# Mutations at the interface between a minibinder and ribosomal protein uS11

## Sequences and site

Target, bacterial small ribosomal subunit protein uS11: MSSGVLNIQATFNNTIVTLADKDGNVIASSSSGSMGFKGTKKGTPFAASKVGDFIGEKAQAMGIKEVEAVIRGVGPGRESALRSFMGKGIEITAILDTTPVPHNGPKPKKRRRV

Starting binder, 78 residues: DYFPSYYELVVDENAPARLRVEIVQVRDQEHINAIVRSIRIFIRDRGVRYITFRFGKGVSDEIQREILRRVLKEMLAN

Computed backbone of the complex, before any changes:
């Protein structure tokens, strides 16, 4: 299969990158923690770049030529992971941001002066 | 005397949060700036969260990555 989905989940304390095929089967997954980074260093752009490099190498080995990128989280590693992955020559055909948006879903206050 | 439009942005009326970007050519930084600026308007004004890209054969990998990087920054800025 030459196409897949690249999931990047970035928090302030970690960056997780998962490569899956179009059917949702995970091909490779790694994280800043699994790469040996500790504490708050797990959430850094540098750690994220190492994770992206690793998954990109796996994508190359599997013959993946293009992916859709699905991004979740507000951590600082989200761009760095994607950028490093792209450096492996794999084309990005889409970017989808699924980061949860702060939601004021609670009902309006009982009565409003307006 | 001039080449056709170098990019197109297409909105699916049945999926207004989606944007399809087709880029035919990029000749200089001004082209990149214009493309990113146009996409930013859709992100900010229409709440686009899903963007697909198709790049013409003449768009180098370096230029593709730069456009993707800048678009990602726009999407994540809000």
């Amino acid at each position: 299969m030459s196409s897949g989905v690249l999931n990047i989940q970035a928090t302030f304390n970690n960056t997780i990158v998962t490569l899956a095929d179009k059917d949702g089967n995970v091909i490779a997954s790694s994280s800043s923690g699994s790469m040996g980074f500790k504490g708050t260093k797990k959430g850094t752009p540098f750690a994220a770049s190492k994770v992206g490099d690793f998954i990109g190498e796996k994508a190359q080995a599997m013959g993946i030529k293009e992916v859709e990128a699905v991004i979740r989280g507000v951590g600082p590693g989200r761009e760095s992971a994607l950028r490093s992955f792209m450096g492996k020559g794999i084309e990005i055909t889409a970017i989808l941001d699924t980061t949860p948006v702060p939601h004021n879903g609670p009902k309006p206050k009982k009565r409003r002066r307006v | 005397d001039y080449f056709p439009s170098y990019y197109e942005l297409v909105v699916d009326e049945n999926a207004p949060a989606r944007l399809r970007v087709e880029i035919v050519q990029v000749r200089d930084q001004e082209h990149i700036n214009a493309i990113v600026r146009s996409i930013r308007i859709f992100i900010r004004d229409r709440g686009v969260r899903y963007i697909t890209f198709r790049f013409g054969k003449g768009v180098s990998d370096e230029i593709q990555r730069e456009i993707l990087r800048r678009v990602l920054k726009e999407m994540l800025a809000n």

The site combined a target strand carrying A94 to D97, the preceding loop and a helix bearing R78, E79, L82, R83 and M86. Binder residues 49 to 53, mostly in strand 3, paired with target T93 to D97 through backbone hydrogen bonds, while binder helix 2 lay against the target helix.

All structures and binding outcomes here were computed, not measured. Each candidate carried one mutation and was compared with the baseline, the best design up to that point.

## Strand 3 and the adjoining loop

Mutating F to S at position 53 greatly weakened predicted affinity. Binder F53 had formed a backbone hydrogen bond with target T93 and packed against I95, whereas the serine candidate had no reliable binding pose. Serine can make the same backbone bond, so the loss of a large nonpolar side chain was the likelier cause.

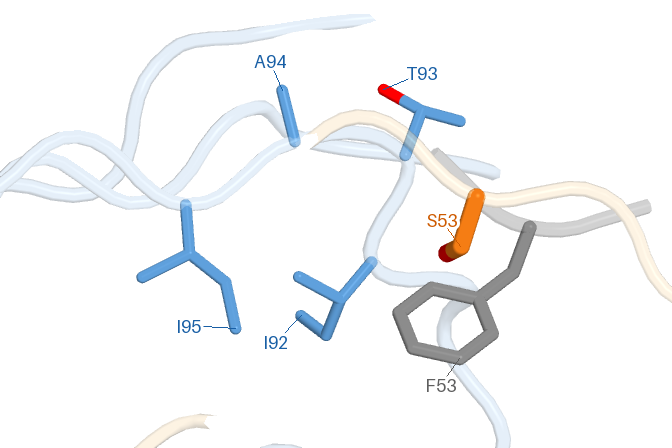
F to S at position 53 beside target T93 and I95, with the old side chain gray, the new one orange and target residues blue. The close-ups each come from a single predicted structure, whose polar contacts are dashed; a bond that most other predictions lack is treated as absent in the text.

For predicted binding, R to L at position 49 was highly detrimental. This loop arginine had met target D97 through a backbone hydrogen bond, packing and a salt bridge. With leucine, which cannot complement an acidic side chain, no dependable pose emerged.

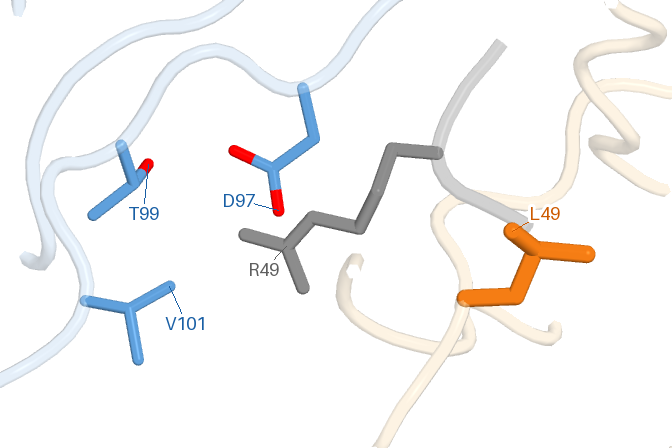
R to L at position 49, laid onto the earlier pose, near target D97, T99 and V101.

## The face of helix 2

The candidate with R to H at position 69 was expected to bind about as well as the baseline, which stayed in place. Binder R69 had rested against target R83, bringing like charges together. Histidine kept the packing without that repulsion, but binder Y50 lost contact with target A94. Relieving the charge conflict was apparently not enough.

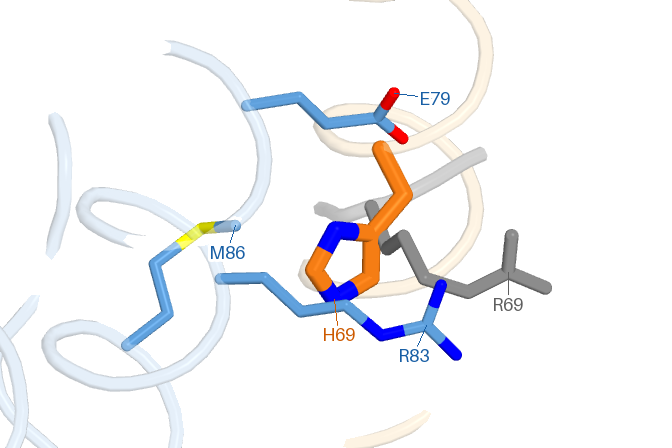
R to H at position 69 near target E79, R83 and M86.

The candidate with L to D at position 76 performed far worse than the baseline in the predictions. Binder L76 had packed against target R78, and aspartate left the pose uncertain. Despite the arginine's positive charge, this contact seemed to need a nonpolar partner, perhaps for its hydrocarbon stem.

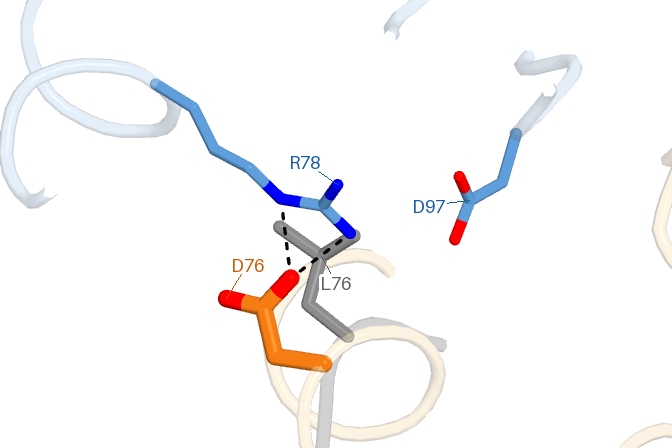
L to D at position 76 near target R78 and D97.

Changing R to L at position 69 greatly improved predicted affinity, and this candidate became the baseline. Leucine kept the contact with target R83, removed the neighboring positive charge and also reached M86. Since histidine had eased the repulsion without benefit, the added nonpolar packing probably mattered.

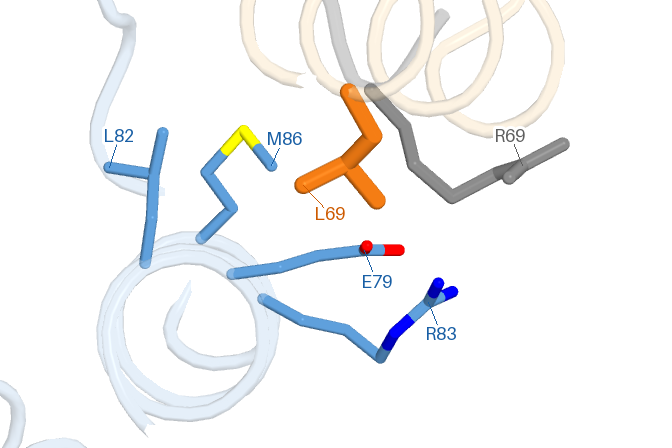
R to L at position 69 near target E79, L82, R83 and M86.

For modelled binding, L to Y at position 69 was detrimental. Tyrosine lay against target E79 and R83 instead of R83 and M86, and binder L68 lost contact with target I95. The larger ring appeared to fit poorly here.

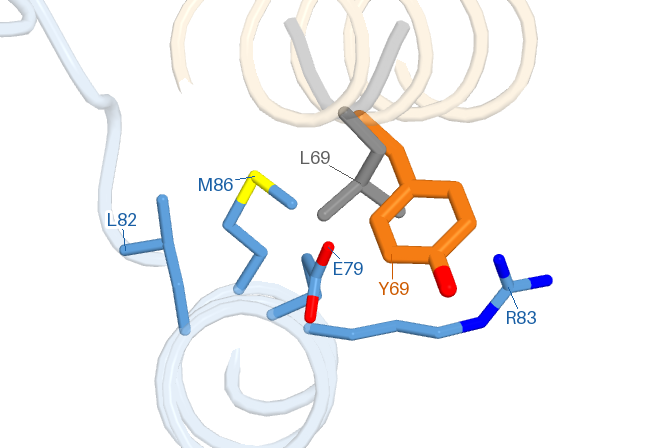
L to Y at position 69 near target E79, L82, R83 and M86.

L to F at position 76 was predicted to leave the binder less able to bind. Phenylalanine retained target R78 and reached I71 and D97, while binder R49 gained a hydrogen bond to the backbone of target T99. These added contacts did not explain the decline.

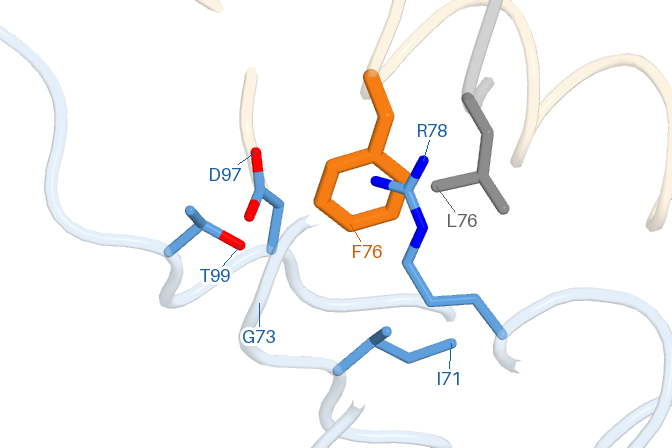
L to F at position 76 near target I71, R78, D97 and T99.

With L to F at position 68, computed binding fell far below the baseline. Binder L68 had nestled against target M86, I92 and I95, but phenylalanine no longer touched I95. This nonpolar patch between helix and strand seemed to suit a branched side chain better than a flat ring.

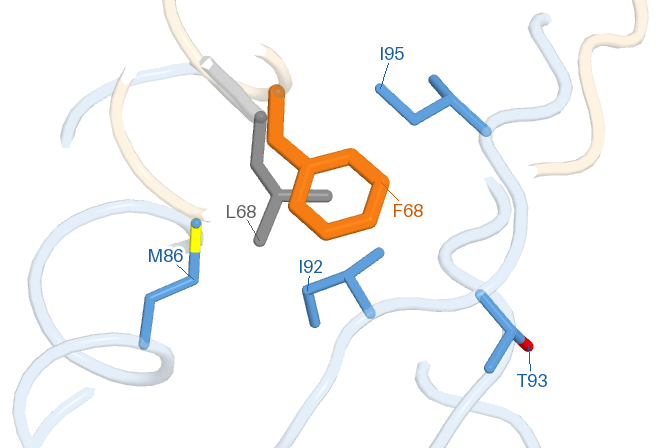
L to F at position 68 near target M86, I92 and I95.

Mutating L to G at position 69 sharply weakened predicted affinity. Leucine's packing against target R83 and M86 gave way to glancing contact with these residues and E79. Glycine offers no side chain to bury and may also have loosened the helix.

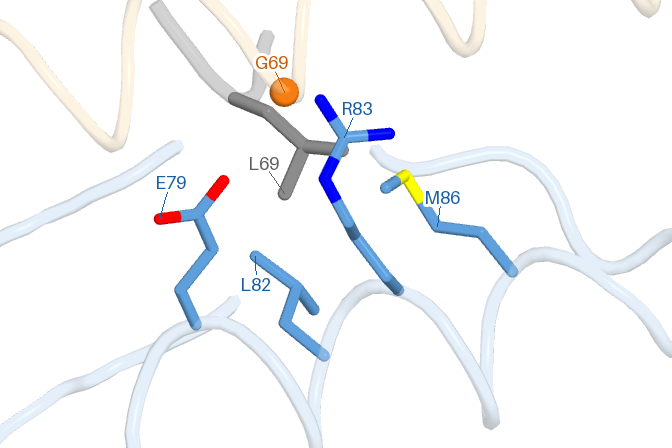
L to G at position 69 near target E79, L82, R83 and M86.

For predicted binding, L to Q at position 69 was unfavorable. Glutamine still lay against target R83 and M86, and binder R49 gained hydrogen bonds to the backbone of target D97 and T99, but binder L68 lost target I95. A polar amide was probably a poorer partner for methionine than leucine had been.

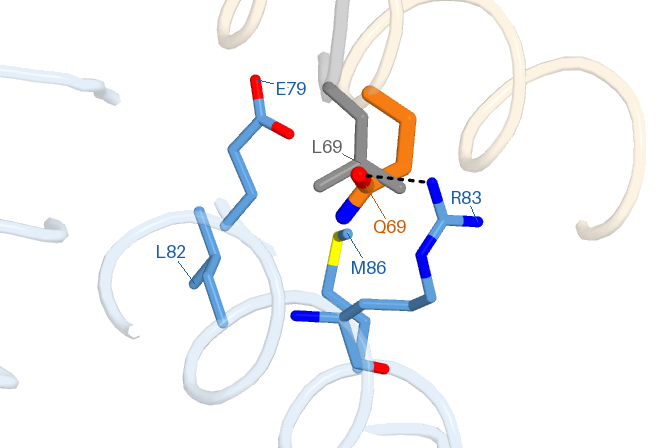
L to Q at position 69 near target E79, L82, R83 and M86.

K to R at position 73 was expected to make the binder better able to bind, and it was carried forward. Lysine had only grazed target E79, whereas arginine formed a salt bridge with it, plausibly helped by its longer reach. That gain apparently outweighed a new proximity to positive target R83 and the loss of packing between binder R49 and target D97.

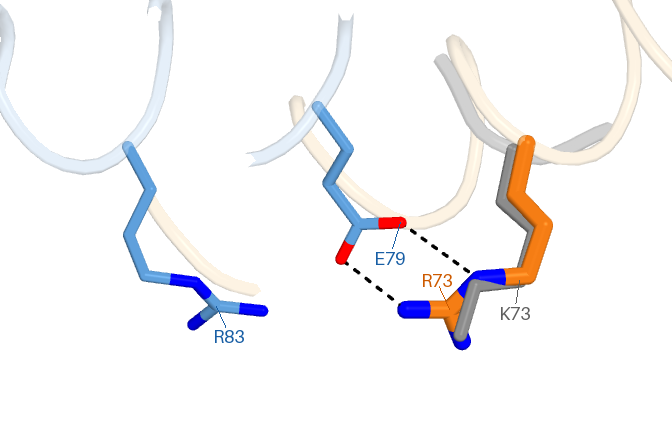
K to R at position 73 near target E79 and R83.

The candidate with L to K at position 72 fared much worse than the baseline in the predictions. Binder L72 had packed against target I71, R78 and E79, and with lysine no pose could be assigned reliably. Placing a charge in this close-packed spot was probably costly, even with E79 nearby.

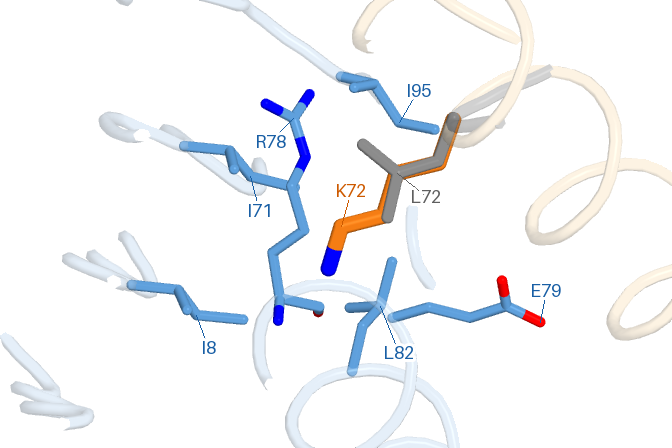
L to K at position 72, laid onto the earlier pose, near target I71, R78, E79 and L82.

Changing L to E at position 69 greatly reduced predicted affinity. Glutamate kept the contacts with target R83 and M86 and added a salt bridge to R83, but the pose shifted. Binder R49 regained packing against target D97, while Y50 lost both its hydrogen bond to target E68 and its contact with A94. Charge pairing seemed a poor substitute for leucine's nonpolar fit.

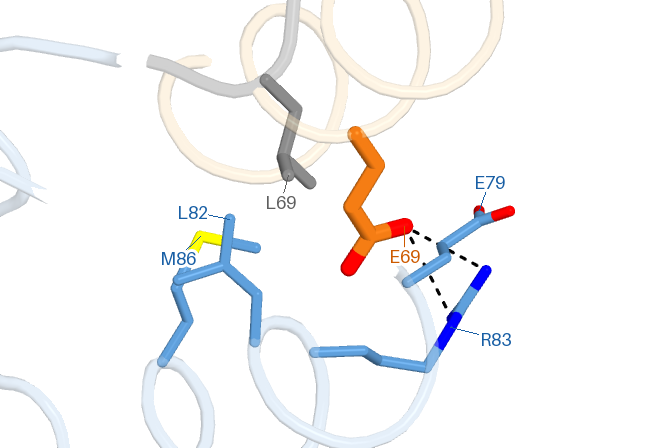
L to E at position 69 near target E79, L82, R83 and M86.

For computed binding, L to Y at position 72 was strongly detrimental. Tyrosine added target L82 and I95 to leucine's contacts with I71, R78 and E79, but the binder moved. Together with the lysine result, this suggested a space that accepted neither charge nor extra bulk.

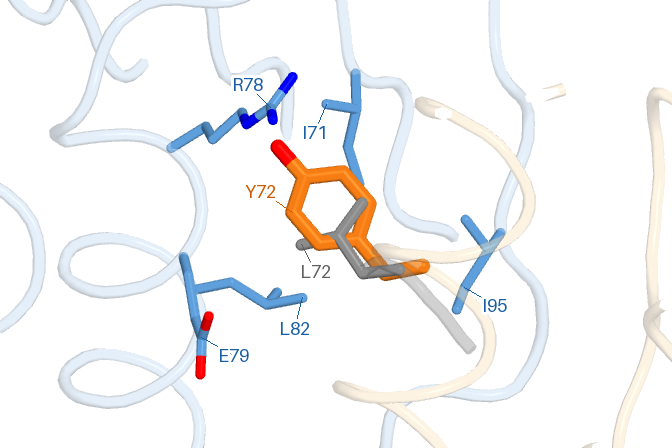
L to Y at position 72 near target I71, R78, E79, L82 and I95.

## The C-terminus, strand 3 and the target loop

N to W at position 78 was predicted to leave the binder less able to bind. Neither side chain at this terminal loop position made lasting contact with the target, so the contacts offered no explanation.

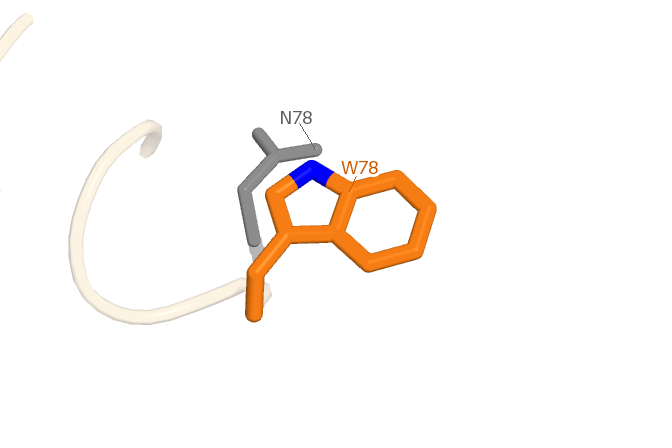
N to W at position 78, with the old binder laid onto the new pose and no target residue close enough to draw.

With F to L at position 53, modelled binding was far poorer than the baseline's. The backbone hydrogen bond to target T93 survived and binder M75 gained contact with target L96, but leucine lost phenylalanine's packing against I95. Taken with the serine result, this implied that the size or shape of the ring mattered beyond nonpolar character alone.

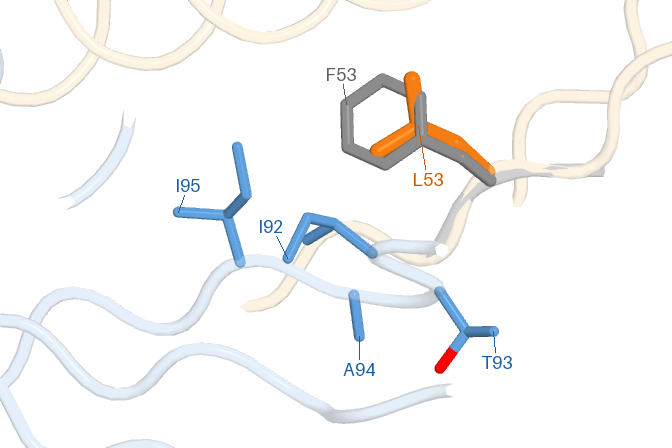
F to L at position 53 near target I92, T93, A94 and I95.

Mutating Q to K at position 64 improved predicted affinity, and this candidate became the baseline. The glutamine, in helix 2, had made no persistent target contact. Lysine formed a salt bridge with E91 in the target loop, and binder R49 again packed against target D97. The new charge pair probably helped by extending the interface without disturbing its center.

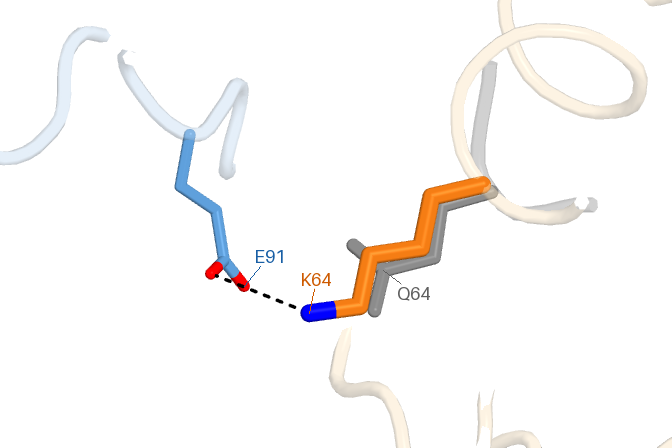
Q to K at position 64 near target E91.

## The complete interface

The best design combined Q to K at position 64, R to L at position 69 and K to R at position 73. Its interface was confidently modelled, and it was predicted to bind far better than the starting binder.

Final binder: DYFPSYYELVVDENAPARLRVEIVQVRDQEHINAIVRSIRIFIRDRGVRYITFRFGKGVSDEIKREILLRVLREMLAN

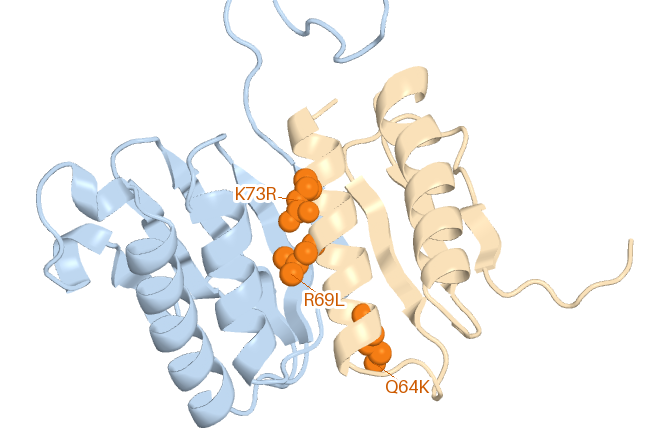
The final complex, with the target pale blue, the binder pale orange and side chains that differ from the start shown as orange spheres.

The predictions favored backbone pairing of binder residues 49, 51 and 53 with target D97, I95 and T93, with arginine at 49 and phenylalanine at 53. Binder Y50, T52, R65 and M75 also contributed contacts but were not varied. Along helix 2, leucine was preferred at 68 against target M86, I92 and I95, at 69 against R83 and M86, at 72 against I71 and R78, and at 76 against V74 and R78. Flanking these, lysine at 64 and arginine at 73 paired with target E91 and E79.

The predictions disfavored smaller side chains at binder position 53, leucine at 49, tryptophan at 78, aromatic replacements for any of those helix leucines, glycine or glutamine at 69, and charges at 69, 72 or 76. Overall, they favored a closely fitted nonpolar center, with positive charges placed at its edges opposite the target's acidic residues.